# Substitutions in a minibinder against a DUF5615 family PIN-like protein

The target was a DUF5615 family PIN-like protein from Longimicrobium sp., possibly a single domain of it. Its site consisted mostly of loops, with some helical residues, and mixed charged, polar and nonpolar groups.

Target sequence: MRVLLDEQIDQRLRKRFGDEFEVRAVLEVGWAGLKNGALLRAAEREYDVFVTMDRGIPHQQNIPNFQLGIVVVRAKSNRFVDLSLLVPQIEAALRVSKPGTVVYASADGPA

Starting binder, a 74-residue helical design: MSYKEQVKAIIKIIKKTPKAPLQEAIGFLRFLRRLANKYPKIQENPDYKLAVERLSKRTIRLHEQEEREEKLLQ

Modelled complex:
């Protein structure tokens, strides 16, 4: 499963996922600065799931029109310590993610 | 926000980028994305492109620095 982490997610998180996930970051692939629609169109061509903390994306974009799953992370902060605690919940969200859908990952577990 | 005001904010970010800590650099990238979402024409502006490039490199460099420091503590 090919996973793209949004720019606000600490890139160190890339190495915290199980081997079934091929994880890269927006910053390392050179897609920072793209508006949301362009970013999602670029991501759907090369990735299966986009992981973000931007809660506006599901409301601003017609997600069912993309061949890309969206996982929205609800953490206390974007600091590495807070995000790393949620890796199990993010992995659970990734496993149930489907193209054109939004799944939330938070401390309260998958839902 | 006028185009001139957008460019002014971008130039201010460029000036701050060399010394921005990780969280501030990420905050500037988020601001630039919000700007592009609201005013898509700004993506073609040379200062916008420069700010994005410098912030991206700054953030990657800070991440690599923290990784190296973690390895030295092993």
């Amino acid at each position: 499963m090919r996973v793209l982490l949004d720019e606000q997610i600490d890139q160190r998180l890339r190495k915290r996922f199980g081997d079934e996930f091929e994880v890269r970051a927006v910053l390392e692939v050179g897609w920072a600065g793209l508006k949301n629609g362009a970013l999602l169109r670029a991501a759907e061509r090369e990735y299966d799931v986009f992981v973000t903390m931007d809660r506006g994306i599901p409301h601003q974009q017609n997600i069912p029109n993309f061949q890309l799953g969206i996982v929205v992370v609800r953490a206390k902060s974007n600091r590495f310590v807070d995000l790393s605690l949620l890796v199990p919940q993010i992995e659970a969200a990734l496993r149930v993610s489907k193209p054109g859908t939004v799944v939330y990952a938070s401390a309260d577990g998958p839902a | 926000m006028s185009y001139k005001e957008q460019v002014k904010a971008i130039i201010k970010i460029i000036k701050k980028t060399p010394k921005a800590p990780l969280q501030e650099a990420i905050g500037f990238l988020r601001f630039l994305r919000r700007l592009a979402n609201k005013y898509p024409k700004i993506q073609e502006n040379p200062d916008y492109k420069l700010a994005v490039e410098r912030l991206s490199k700054r953030t990657i460099r800070l991440h690599e620095q923290e990784e190296r420091e973690e390895k030295l503590l092993q």

All structures and binding changes came from computation, not experiment. Each round altered the best binder so far, called the parent sequence.

## Round 1: Q43->K

Binder Q43, in helix 3, lay against target K35 and hydrogen-bonded to its backbone. With lysine there, computed binding went down sharply. No reliable binding arrangement emerged, perhaps because the substitution brought two positive charges together.

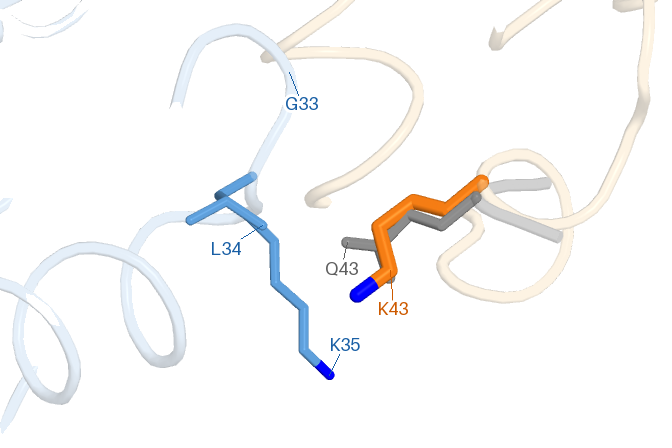
Q43->K near target G33, L34 and K35, with the old side chain gray, the new one orange and target residues blue. Throughout, dashed lines are the polar contacts of just the one model drawn; some don't hold up in repeat predictions, and the text doesn't count them.

## Round 2: Q23->A

In helix 2, binder Q23 hydrogen-bonded to target N78 and touched R79. The alanine variant was predicted to bind more weakly. It kept no lasting contact here, probably lacking both the reach and the amide.

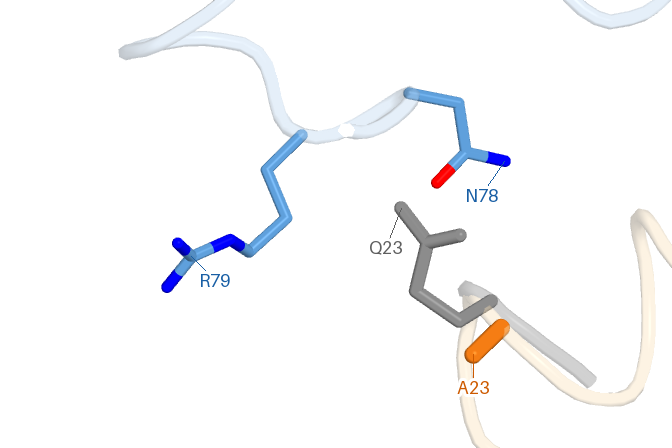
Q23->A near target N78 and R79.

## Round 3: A36->N

Binder A36, in helix 2, rested against target K35. Asparagine made a much poorer predicted binder. The complex could not be modelled reliably, and the larger, polar side chain may not have fitted.

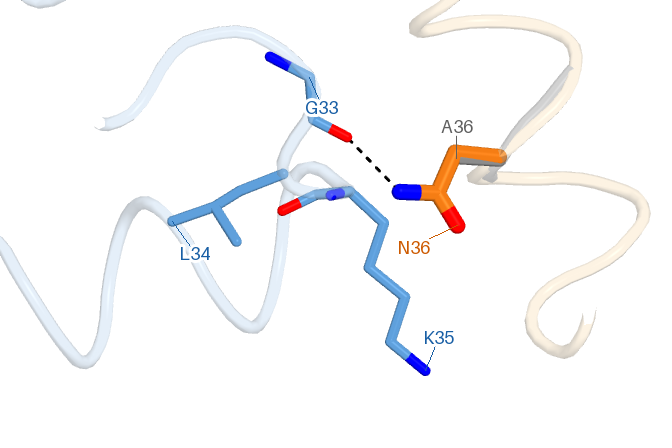
A36->N near target G33, L34 and K35.

## Round 4: L29->I and R33->H

In helix 2, binder L29 grazed target E7, L27 and A32, while R33 formed salt bridges with target D6 and E7. Computed binding fell steeply, leaving the binder's placement uncertain. Shorter, mostly neutral histidine would poorly replace those bridges, although isoleucine may also have contributed.

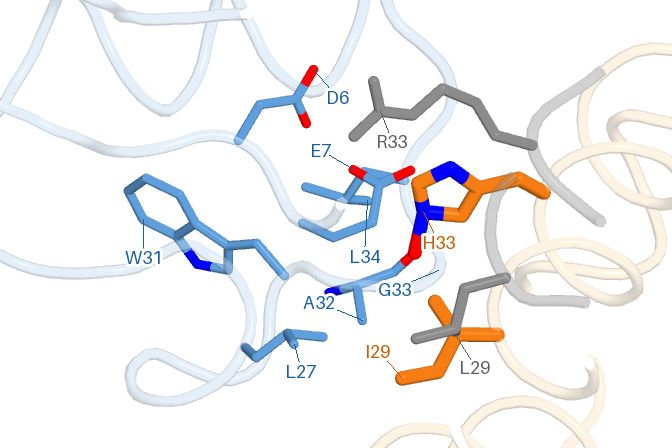
L29->I and R33->H near target D6, E7, L27 and A32.

## Round 5: S56->T

Binder S56, in helix 4, only brushed target L27 and A32. The threonine variant was predicted to bind more tightly and became the parent sequence. T56 packed against target L27, probably through its added methyl group, while retaining a hydroxyl.

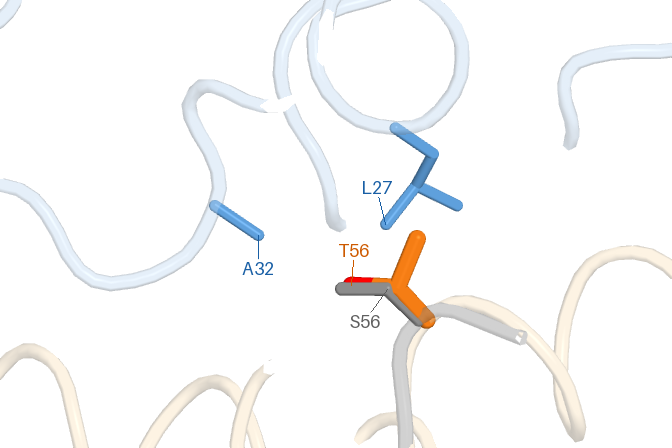
S56->T near target L27 and A32.

## Round 6: L29->A and I60->L

Binder L29 sat loosely by target E7, L27 and A32, and I60, in helix 4, contacted target L27. The pair gave a far poorer predicted binder. A29 touched target E7, L60 shifted to target E28, and binder E66 gained packing with target R12. Reduced nonpolar cover of target L27 was a possible cause.

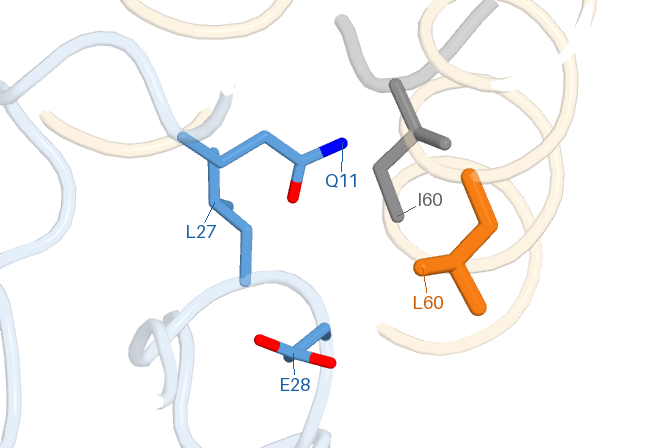
I60->L near target Q11, L27 and E28.

## Round 7: L22->R and H63->Y

Binder L22, in helix 2, skimmed target D10, and H63, in helix 4, touched target D10 and Q11. Computed binding was about the same, so the parent sequence stayed. R22 formed a salt bridge with target D10, while Y63 added contact with target R12 and a hydrogen bond to the Q11 backbone. Repulsion may have offset these gains, since R22 neared target R12 and binder K71 neared target K15.

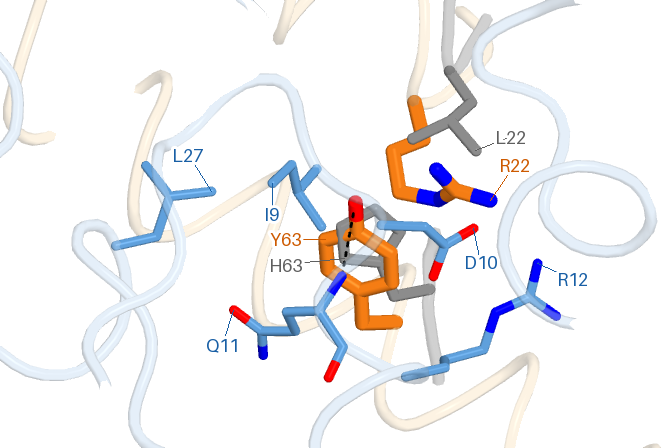
L22->R and H63->Y near target D10, Q11 and R12.

## Round 8: T56->N

Binder T56 lay against target L27. With asparagine, the design was predicted to bind much more weakly. No dependable complex resulted, and a polar amide was presumably a poor partner for the leucine.

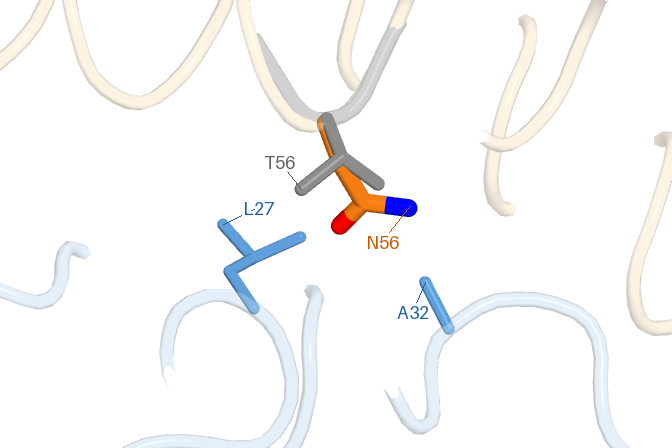
T56->N, overlaid on the earlier design's pose, near target L27 and A32.

## Round 9: L29->E

Binder L29 made only glancing contact with target E7, L27 and A32. Glutamate sent computed binding far down, with no trustworthy placement. A negative charge between an acid and nonpolar side chains was probably costly.

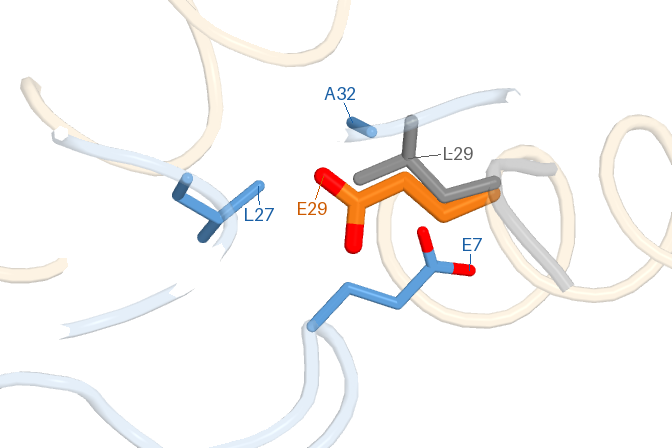
L29->E, overlaid on the earlier design's pose, near target E7, L27 and A32.

## Round 10: Q23->T and N37->S

Binder Q23 hydrogen-bonded to target N78. Binder N37, in helix 2, touched target K35 and N36 and hydrogen-bonded to the latter's backbone. The variant was a much poorer predicted binder and could not be positioned reliably. Either shortened side chain may have fallen short of its partner.

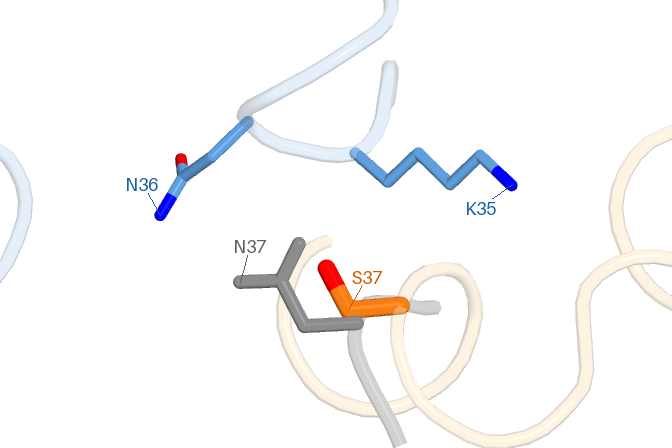
N37->S near target K35 and N36.

## Round 11: H63->M

Binder H63 rested against target D10 and Q11. Methionine left computed binding essentially unchanged and was not retained. It also reached target R12 and L27, while binder E66 moved away from like-charged target D10 and binder E67 lost packing with target R12. Broader contact alone apparently added little.

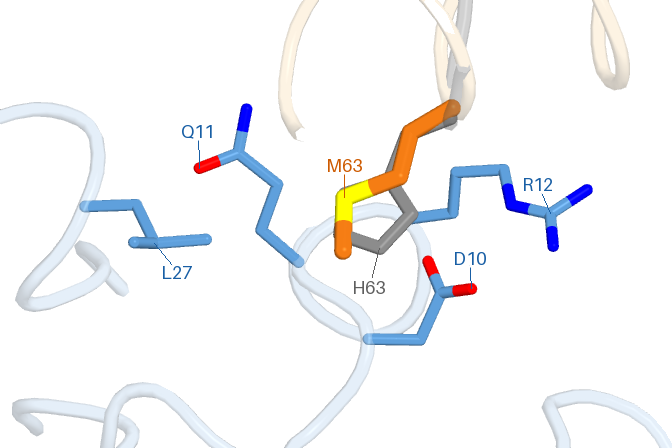
H63->M near target D10, Q11, R12 and L27.

## Round 12: R33->V and N37->R

Binder R33 paired with target D6 and E7, and N37 contacted target K35 and N36. Computed binding dropped greatly, and no credible arrangement emerged. Valine could not form salt bridges, and arginine brought bulk and positive charge near target K35; either could have been responsible.

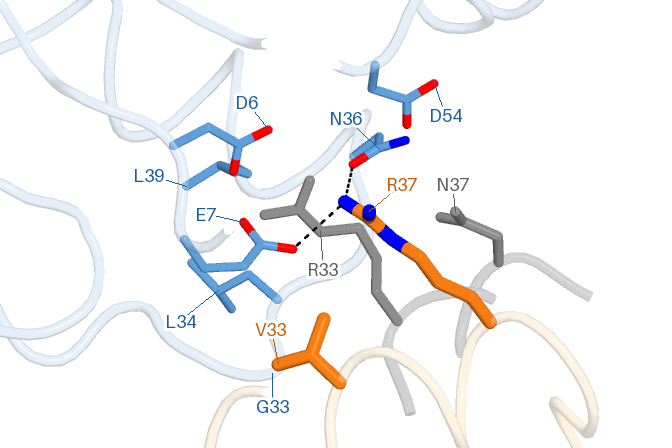
R33->V and N37->R near target D6, E7, L34 and N36.

## Round 13: P40->E and I60->Y

Binder P40, in helix 3, touched target K35, and I60 touched target L27. This variant was predicted to bind far more weakly. Yet E40 gained a salt bridge with target K35, and Y60 contacted target Q11, L27 and E28, hydrogen-bonding to the E28 backbone. These contacts did not explain the loss.

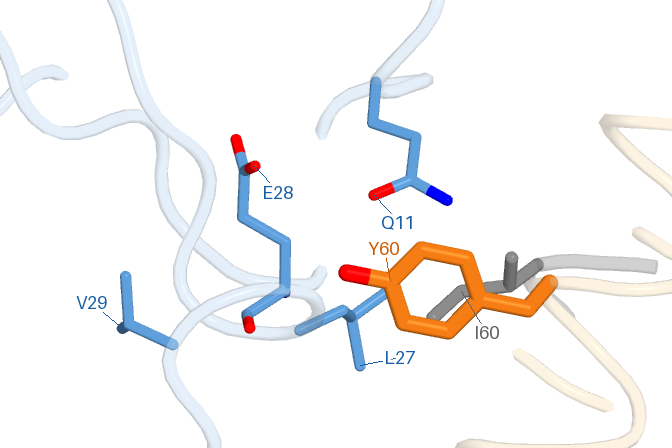
I60->Y near target Q11, L27 and E28.

## Round 14: P21->K and H63->R

Binder P21, in a loop, had no persistent target contact, while H63 lay against target D10 and Q11. Computed binding went up, and both substitutions entered the parent sequence. K21 stayed off the interface. R63 kept histidine's contacts and added a salt bridge with target D10 and hydrogen bonds to target Q11 and the E7 backbone. Arginine's charge and hydrogen-bond donors plausibly supplied what tyrosine and methionine had not, although its effect was not separated from that of K21.

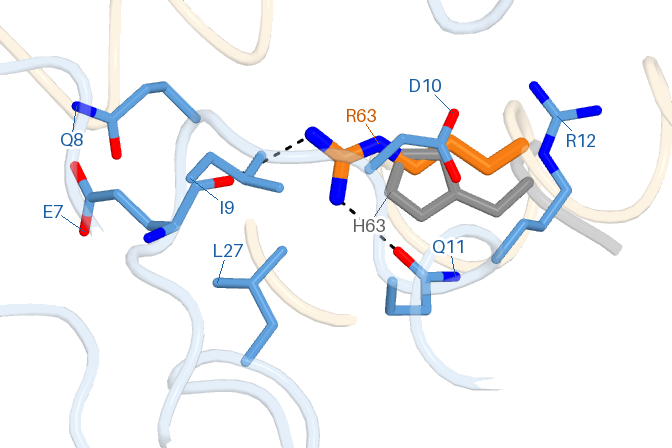
H63->R near target E7, D10 and Q11.

## Round 15: Q23->N

Binder Q23 still hydrogen-bonded to target N78 and touched R79. Asparagine gave a poorer predicted binder. One carbon shorter, it merely grazed target N78, and a new salt bridge between binder E66 and target R79 did not compensate. As with alanine, reach seemed to matter.

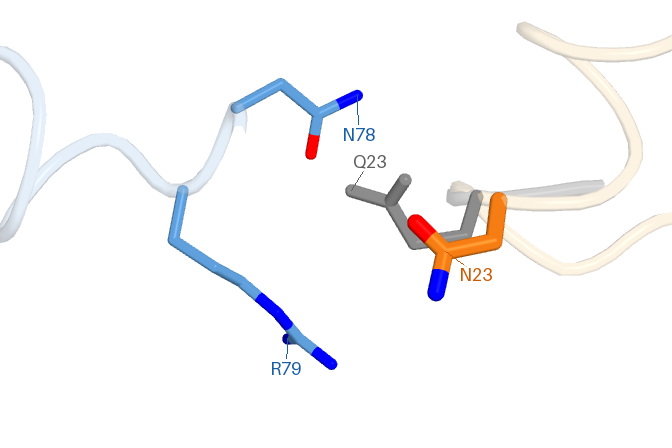
Q23->N near target N78 and R79.

## Round 16: N37->D and E66->M

Binder N37 contacted target K35 and N36. Binder E66, in helix 4, formed a salt bridge with target R12 but sat near like-charged D10. Computed binding went down substantially. D37 kept asparagine's contacts and added hydrogen bonds to target N36 and Q60, and binder R33 also bonded to target N36. However, M66 only brushed target R12, and binder P40 left target K35. These losses may have outweighed the gains.

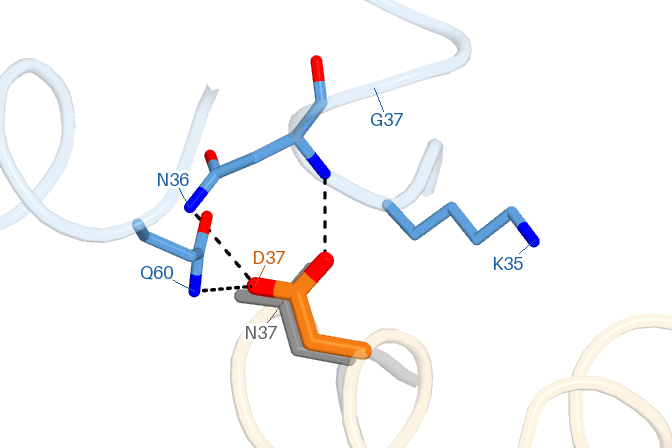
N37->D near target K35, N36 and Q60.

## Round 17: I60->Y and E66->W

Binder I60 touched target L27, and E66 paired with target R12. The design was predicted to bind much more weakly. Y60 kept the contact and hydrogen-bonded to the target L27 and E28 backbones, while W66 lay against target R12 without a salt bridge. Binder P40 lost target K35, and binder R63 lost its bond to the target E7 backbone, suggesting that the added bulk had shifted the interface.

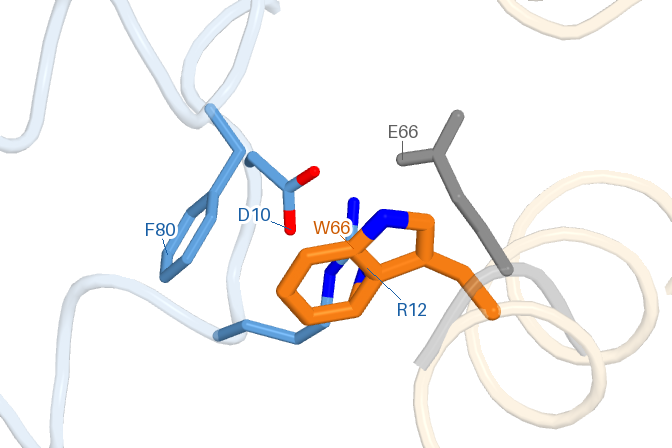
E66->W near target D10, R12 and F80.

## Round 18: I26->Y and T56->V

Binder I26, in helix 2, contacted target Q8, and T56 contacted target L27. The result was a far poorer predicted binder. Both contacts survived and Y26 also reached target N78, but binder I60 lost target L27. Either tyrosine's bulk or the missing threonine hydroxyl could have disturbed the fit.

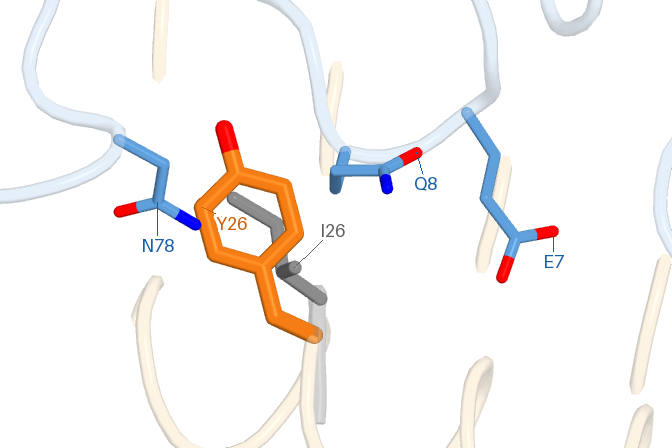
I26->Y near target E7, Q8 and N78.

## Final design and target preferences

The best design came from round 14 and carried P21->K, S56->T and H63->R. It was predicted to bind much more tightly than the starting binder, with a confidently modelled interface.

Final sequence: MSYKEQVKAIIKIIKKTPKAKLQEAIGFLRFLRRLANKYPKIQENPDYKLAVERLTKRTIRLREQEEREEKLLQ

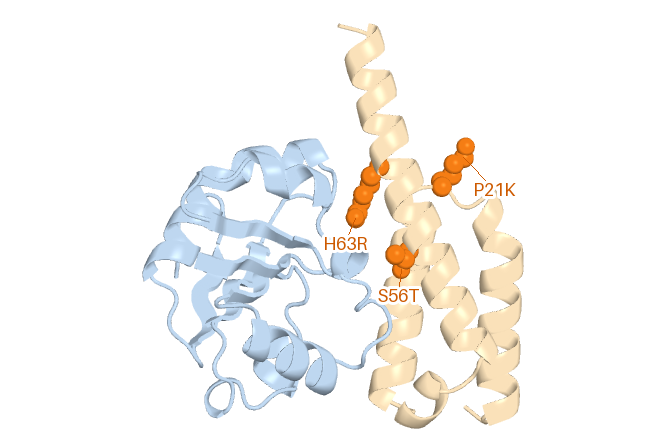
The final complex, with the target pale blue, the binder pale orange and side chains differing from the start as orange spheres.

The predictions favored complementary charges: binder R33 at target D6 and E7, R63 at target D10, and E66 and E70 at target R12, although E70 was never varied and the others changed only in paired substitutions. Around target L27, they favored compact packing by binder L29, T56, T59 and I60, with threonine preferred to serine or asparagine at 56. The target loop from A32 to N36 was met by small binder A36, neutral amides at 37 and 43, and P40, Y48 and V52. Binder position 23 needed glutamine's reach toward target N78.

The predictions argued against lysine at binder position 43, glutamate at 29, asparagine at 36 and shorter side chains at 23. Aromatics at 26, 60 and 66 also fared poorly despite making contacts, though each was tried only alongside another substitution.